# Design review of an antibody Fv against a CSD domain-containing protein

The target was a CSD domain-containing protein: MAPRQVGIVKSFNDEKGFGLITPAGGGADLFVHFRNIQASGFKSLKEGQQVTFVAVQGQKGMQANEVITEE

The starting Fv, with heavy (HC) and light (LC) chains each numbered sequentially: VH: EVKLEESGGGLVQPGGSMKLSCAASGFTFSDYYMNWVRQSPEKGLEWVAEIETKTNSYAIYYAESVKERFTILRDDSKSSVYLQMNSLRAEDTGIYYCSRLPEPSDPDTQFGLDVWGAGTTVTVSS VL: DIQMTQSPTSLSASVGETVTITCRTSENIGESLTWYQQKQGKSPQVLVYNADDLADGVPSRFSGSGSGTQYSLKINSLQPEDFGTYYCQHLYSDSPTFGGGTKLEIK

Computed backbone of the complex, before any changes:
Amino acid sequence: MAPRQVGIVKSFNDEKGFGLITPAGGGADLFVHFRNIQASGFKSLKEGQQVTFVAVQGQKGMQANEVITEE
Amino acid sequence: EVKLEESGGGLVQPGGSMKLSCAASGFTFSDYYMNWVRQSPEKGLEWVAEIETKTNSYAIYYAESVKERFTILRDDSKSSVYLQMNSLRAEDTGIYYCSRLPEPSDPDTQFGLDVWGAGTTVTVSS
Amino acid sequence: DIQMTQSPTSLSASVGETVTITCRTSENIGESLTWYQQKQGKSPQVLVYNADDLADGVPSRFSGSGSGTQYSLKINSLQPEDFGTYYCQHLYSDSPTFGGGTKLEIK
Repeated sequence: MAPRQVGIVKSFNDEKGFGLITPAGGGADLFVHFRNIQASGFKSLKEGQQVTFVAVQGQKGMQANEVITEE
Repeated sequence: EVKLEESGGGLVQPGGSMKLSCAASGFTFSDYYMNWVRQSPEKGLEWVAEIETKTNSYAIYYAESVKERFTILRDDSKSSVYLQMNSLRAEDTGIYYCSRLPEPSDPDTQFGLDVWGAGTTVTVSS
Repeated sequence: DIQMTQSPTSLSASVGETVTITCRTSENIGESLTWYQQKQGKSPQVLVYNADDLADGVPSRFSGSGSGTQYSLKINSLQPEDFGTYYCQHLYSDSPTFGGGTKLEIK
């Protein structure tokens, strides 16, 4: 079971539904898709927002899954 | 050739059970969310269930109309997805399609049900 | 569940005409809307991804537009092979429902 990490939202496009998360512990930014955000209503993130997530290896690089906003 | 092939449909009485199968070939099955969609003249296309990939912990979702009666399963080693249908009702009658949805992986992912099988017919009638 | 209201339910038009089919949603879904064409006796085929991204091999007379809660599929210069039923689907939530369909008949 992959550990849950802390990160900061680097960018998120509300219309397209994707963005990037910078992990607090260092390493490459992770792709985030709106389908992987755990929220009710319109699934969106804001630049600078603190999140927790599970990092996984996706087809095109590292992805953030099970994303939960902390603010 | 990218292909999905459904099987297991037929005639069943109300209250009965049936299991549908969908065999995939020609693509990396484990990279795709898998969906069942059914069709009837009365309702048109109706989404039924989705099972996601290992990267999403094989998350499962059901239409409210089938929740607690249907179970979706996948077996990545066999490139197959299944639909176990219990407590069948007349309104479950229709053509059942298997379809794939690319797991979103980058900004360029074309997010839609891009490959469909030919469907298998389920008739629930007394 | 997000309600998908598709209009018109049916439509007759002549070859060479331009038609527009609309899909309205009960909630904001951004650009997460896909259009499908289904010819009689066949499985659906994707026409447009992400509201406006035309699928490979689909003629350029097809186009999609919209965002938020209102979306349109436009078919310029209708051809006889465009006969069939058109569906919208949102892929925004974990319950990706379809619109009711628009049956297009060529006069």

All structures and binding effects described here were computed, and only experiments could confirm them.

## Light-chain loops and HC CDR2

The first variant, LC Asp53 to Glu in CDR2, was predicted to be neutral. The aspartate had no steady contact with the target, and the longer glutamate only grazed target Lys16. The starting design remained the parent sequence, the running best on which each new variant was built.

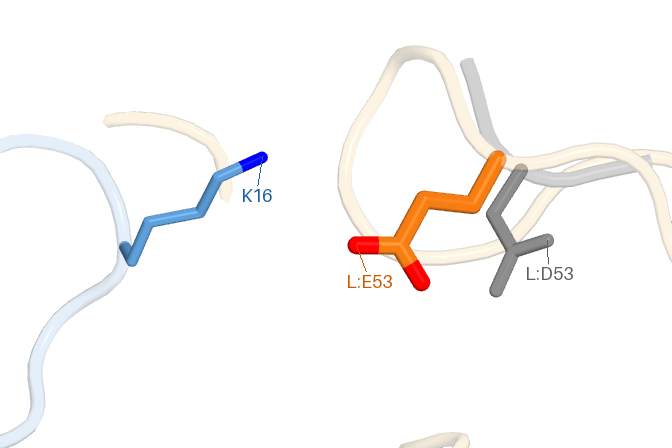
LC Asp53 to Glu is shown near target Lys16, with the old side chain gray, the new one orange and the target blue. Throughout, dashed lines are the polar contacts of just the one model drawn; the description keeps to bonds found in a majority of the models.

Changing LC Tyr92 to Trp in CDR3 was also predicted to be neutral. The tyrosine lay against target Phe34, Phe42 and Lys43 and hydrogen-bonded to the backbone of that lysine. Tryptophan covered the same residues without the bond, its larger ring perhaps offsetting the loss. The parent sequence kept tyrosine.

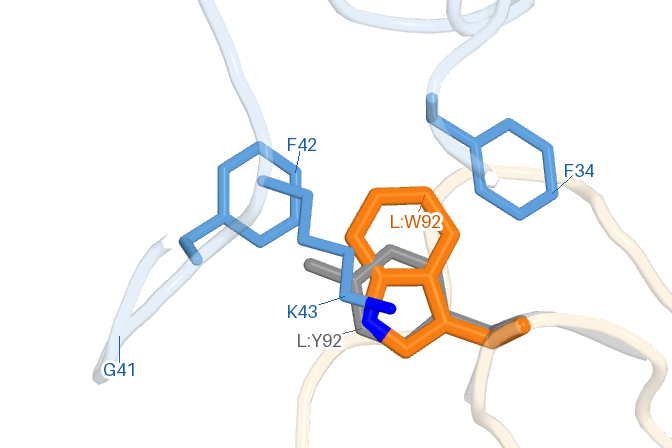
LC Tyr92 to Trp is shown with target Phe34, Phe42 and Lys43.

Together, HC Asn56 to Gly in CDR2 and LC Gly30 to Ile in CDR1 were predicted to be deleterious. Glycine at HC 56 gave up the hydrogen bonds to target Asn36 and Asn65. At LC 30, isoleucine turned glancing contacts with target Glu15 and Phe42 into packing against Phe34 and Phe42, but neighboring LC Glu31 lost its backbone bond to target Glu15 and its packing against Glu15 and Lys16. Either change could have been responsible, and neither was kept.

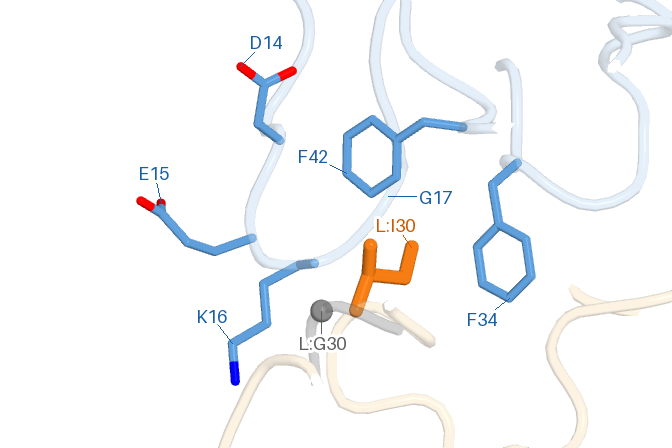
LC Gly30 to Ile is shown among target Glu15, Lys16, Phe34 and Phe42.

The next variant paired HC Tyr33 to Gln with LC Asn28 to Asp, each in its chain's CDR1, and was predicted to be strongly deleterious. The tyrosine had brushed target Arg35 and Asn36, while the asparagine had rested against target Phe42. The variant could not be placed reliably on the target, so its contacts offered no explanation. Both changes were dropped.

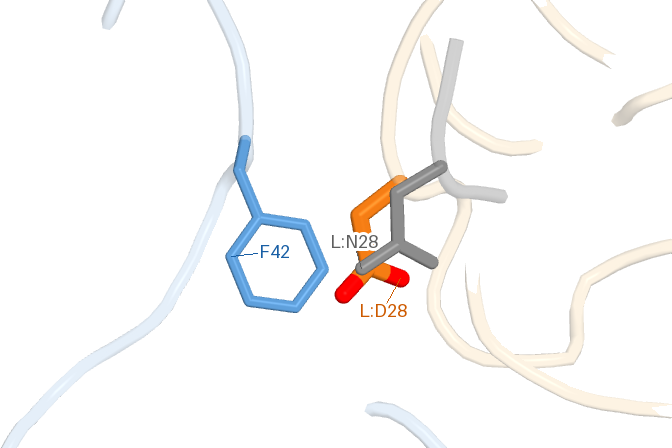
LC Asn28 to Asp is shown beside target Phe42.

## Around target Phe34 and Arg35

LC Tyr92 to Ile was predicted to be deleterious and was not retained. Isoleucine still met target Phe34 and Phe42, but lost both the packing and the hydrogen bond at Lys43. A shorter, branched side chain apparently could serve the two phenylalanines without spanning the whole patch.

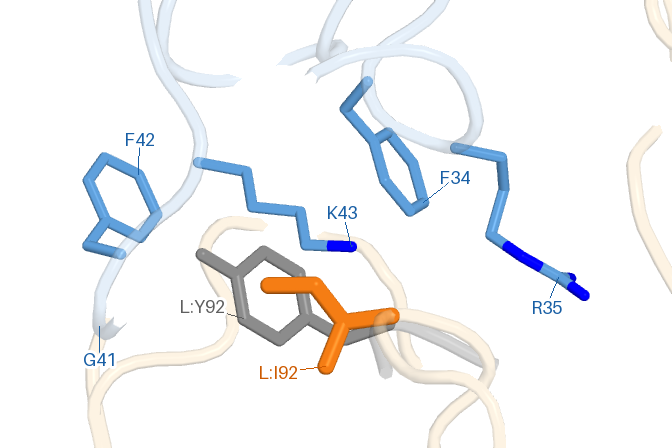
LC Tyr92 to Ile is shown with target Phe34, Phe42 and Lys43.

The prediction for HC Glu52 to Leu in CDR2 was likewise deleterious. The glutamate, alongside HC Glu50, had formed a salt bridge with target Arg35, which leucine scarcely reached. HC Tyr33 and HC Thr55 gained hydrogen bonds to target Asn36 and Asn65, respectively, while HC Asn56 lost its bond to Asn65 and HC Asp31 lost its packing against target Gln59. The new bonds probably could not make up for a missing charge pair, and the glutamate stayed.

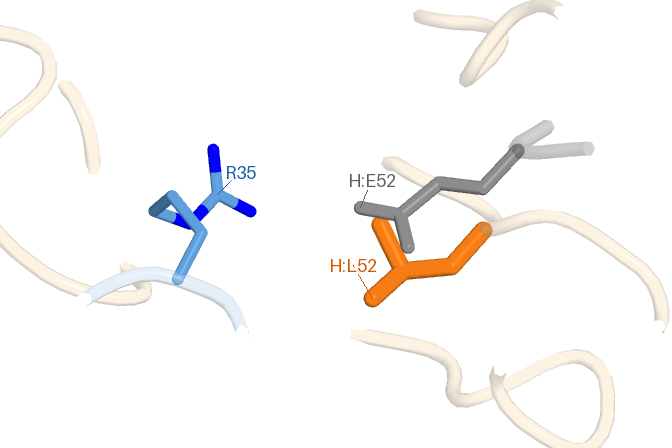
HC Glu52 to Leu is shown next to target Arg35.

## The heavy chain at target Gln59 and Asn65

In CDR3, HC Ser105 to Ile was predicted to be strongly deleterious and was discarded. Isoleucine preserved the serine's contact with target Gln59 and added one with Gln63, while HC Asp31 lost its packing against Gln59. A bulky nonpolar group may have crowded this polar surface, although the contacts alone did not explain the size of the penalty.

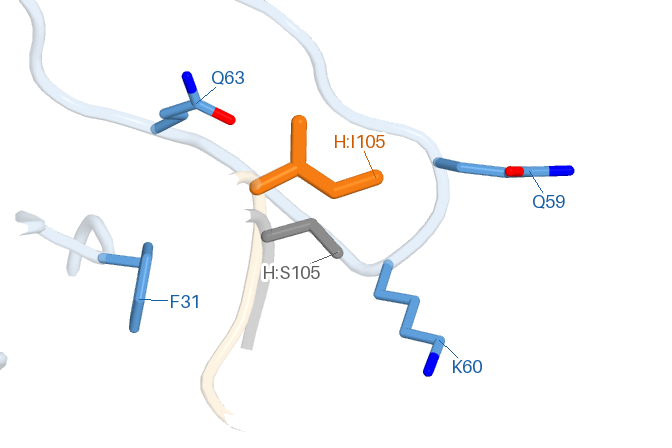
HC Ser105 to Ile is shown with target Phe31, Gln59, Lys60 and Gln63.

HC Asn56 to Gln was predicted to be beneficial. Glutamine carried the same amide on a longer arm and maintained the hydrogen bonds to target Asn36 and Asn65. Elsewhere, the backbone of HC Asp31 gained a bond to target Gln59, and that of LC Ser93 gained one to target Arg35. The extra reach may have let both chains settle more favorably. This variant became the parent sequence.

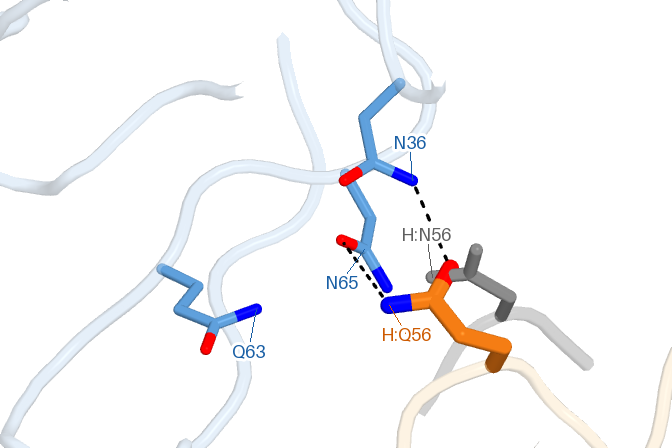
HC Asn56 to Gln is shown with target Asn36, Gln63 and Asn65.

## The CDR1 loops at target Gln59 and Glu15

Combining HC Asp31 to His with LC Glu31 to Arg was predicted to be beneficial. Histidine kept the aspartate's packing and backbone bond with target Gln59. LC Glu31 had formed a salt bridge with target Lys16 and a backbone bond with target Glu15, but had also held its negative charge near that of Glu15. Arginine retained only the packing against Glu15 and removed the like-charge pairing.

In addition, LC Asn50 gained a bond to the target Glu15 backbone and HC Phe111 reached target Phe34, while HC Thr55 and HC Pro107 lost their packing against target Val56 and Phe31, respectively. Relief of repulsion was a plausible reason for the gain, but neither change was tested alone. Both entered the parent sequence.

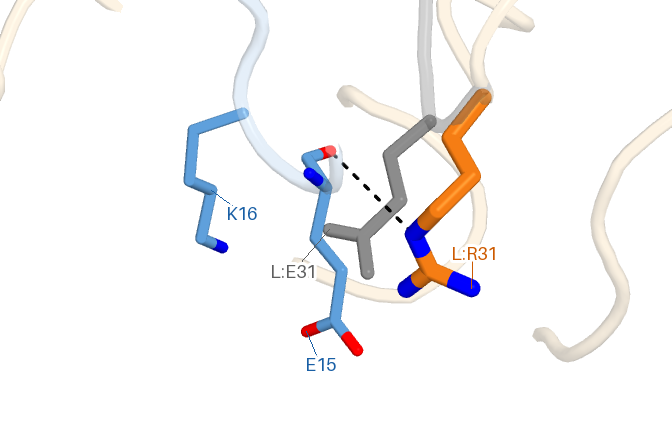
LC Glu31 to Arg is shown beside target Glu15 and Lys16.

## The CDR3 loops

A variant carrying LC Asp52 to Glu in CDR2 and LC Tyr92 to Phe was predicted to be deleterious. Neither acid at LC 52 engaged the target steadily. Phenylalanine, lacking the tyrosine hydroxyl, stayed against target Phe34 and Phe42 but lost the bond and packing at Lys43. That made LC 92 the likelier cause, though the pairing left it unproven, and neither change was kept.

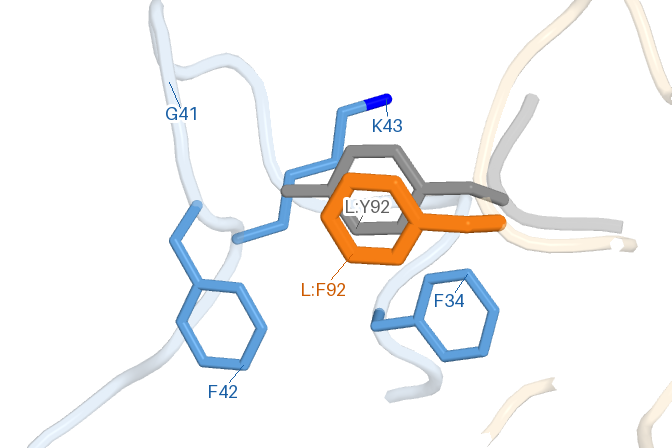
LC Tyr92 to Phe is shown with target Phe34, Phe42 and Lys43.

LC Tyr92 to Trp, now made on the updated parent sequence, was predicted to be beneficial. Tryptophan again covered target Phe34, Phe42 and Lys43. This time its own backbone hydrogen-bonded to Lys43, replacing the tyrosine's bond to the lysine backbone. Since the same change had been neutral earlier, the intervening changes may have positioned the loop to allow this bond. Tryptophan was carried forward.

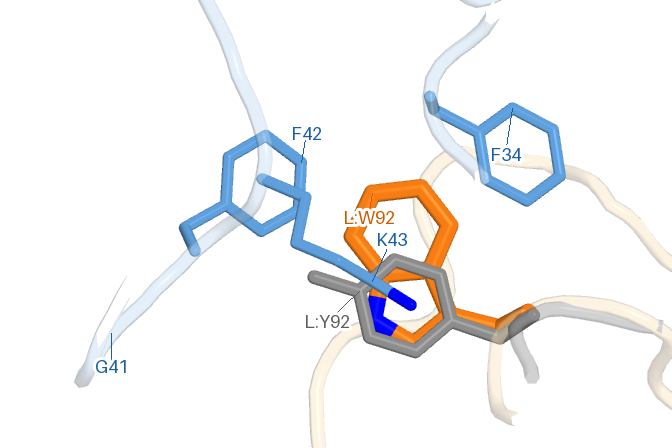
LC Tyr92 to Trp is shown among target Phe34, Gly41, Phe42 and Lys43.

At the adjacent position, LC Leu91 to Phe was predicted to be deleterious. Both residues bonded to target Arg35 through their backbone, so the ring added no new contact, and LC Ser93 lost its own bond to that arginine. The larger side chain may have shifted the loop. Leucine was retained.

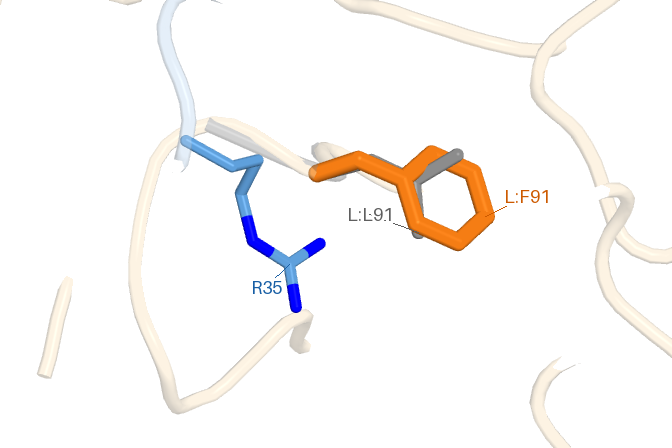
LC Leu91 to Phe is shown beside target Arg35.

For LC Trp92 to Phe, the predicted effect was strongly deleterious, so tryptophan stayed. Phenylalanine still touched target Phe34, Phe42 and Lys43, but the backbone bond to Lys43 disappeared. Because either residue could in principle make that bond, the larger indole probably mattered through the surface it covered and the way it seated the loop.

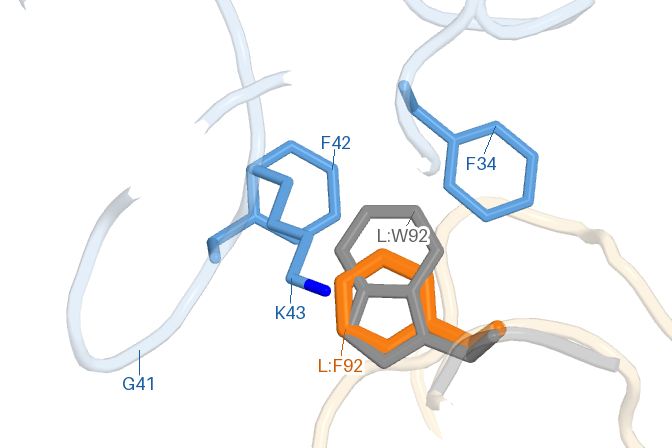
LC Trp92 to Phe is shown with target Phe34, Phe42 and Lys43.

LC Ser93 to Trp was predicted to be strongly deleterious as well. The new ring leaned on target Lys43, but the position lost its backbone bond to target Arg35, and LC Trp92 lost its bond to Lys43. A second large ring seemed to disrupt the loop's hydrogen bonding, and the change was dropped.

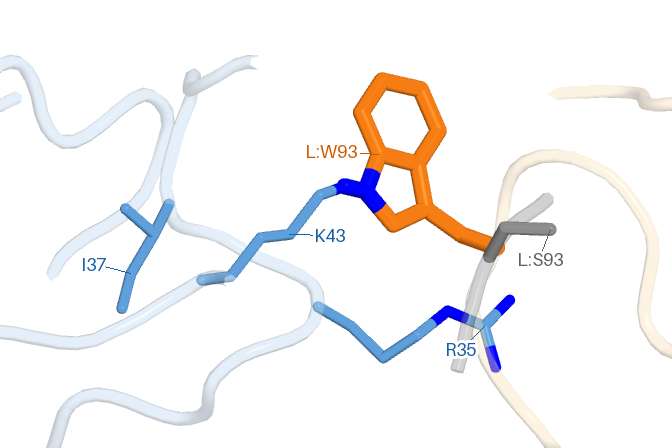
LC Ser93 to Trp is shown with target Arg35, Ile37 and Lys43.

Changing HC Ser105 to Trp was predicted to be deleterious. Tryptophan kept the contact with target Gln59 and extended to Lys60, while HC Asp106 lost its packing against that lysine. As with isoleucine here, the added contact came with a loss for another residue, suggesting little room for bulk. Serine remained.

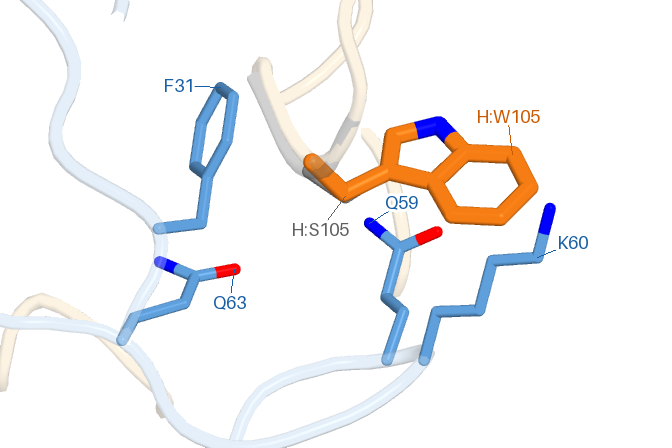
HC Ser105 to Trp is shown with target Phe31, Gln59, Lys60 and Gln63.

## The whole interface

The best design combined HC Asp31 to His, HC Asn56 to Gln, LC Glu31 to Arg and LC Tyr92 to Trp. Together these were predicted to be strongly beneficial relative to the start, and the interface was modelled with confidence.

Its sequence was: VH: EVKLEESGGGLVQPGGSMKLSCAASGFTFSHYYMNWVRQSPEKGLEWVAEIETKTQSYAIYYAESVKERFTILRDDSKSSVYLQMNSLRAEDTGIYYCSRLPEPSDPDTQFGLDVWGAGTTVTVSS VL: DIQMTQSPTSLSASVGETVTITCRTSENIGRSLTWYQQKQGKSPQVLVYNADDLADGVPSRFSGSGSGTQYSLKINSLQPEDFGTYYCQHLWSDSPTFGGGTKLEIK

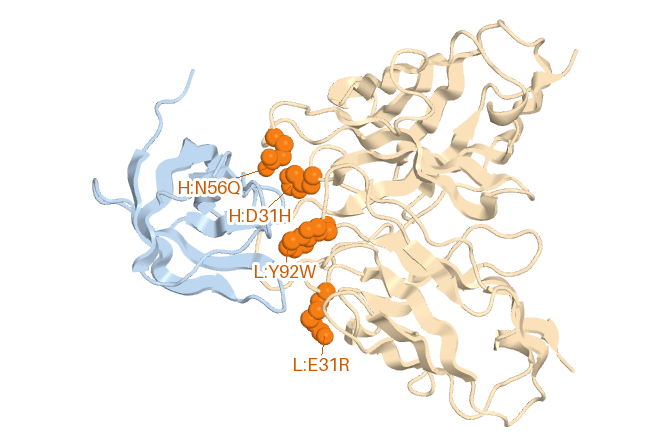
The final complex is shown with the target pale blue, the binder pale orange and the changed side chains as orange spheres.

The predictions favored surrounding target Arg35 with acidic side chains at HC 50 and HC 52 and backbone hydrogen bonds from LC 91 and LC 93. They favored an amide at HC 56, preferably glutamine, for target Asn36 and Asn65. Across target Phe34, Phe42 and Lys43, they preferred a large aromatic residue at LC 92, with tryptophan surpassing tyrosine only once the other changes were present.

Histidine at HC 31 and arginine at LC 31 were favored as a pair, in a design where LC Asp53 supplied the salt bridge to target Lys16. HC Pro104, HC Pro107 and HC Phe111 covered target Phe18, His33 and Phe34 between them, and HC Asp106 paired with target Lys60, though none of these was varied.

The predictions disfavored a hydrophobic replacement for HC Glu52, isoleucine or phenylalanine at LC 92, and added bulk at HC 105, LC 91 or LC 93, where larger side chains cost other residues their contacts.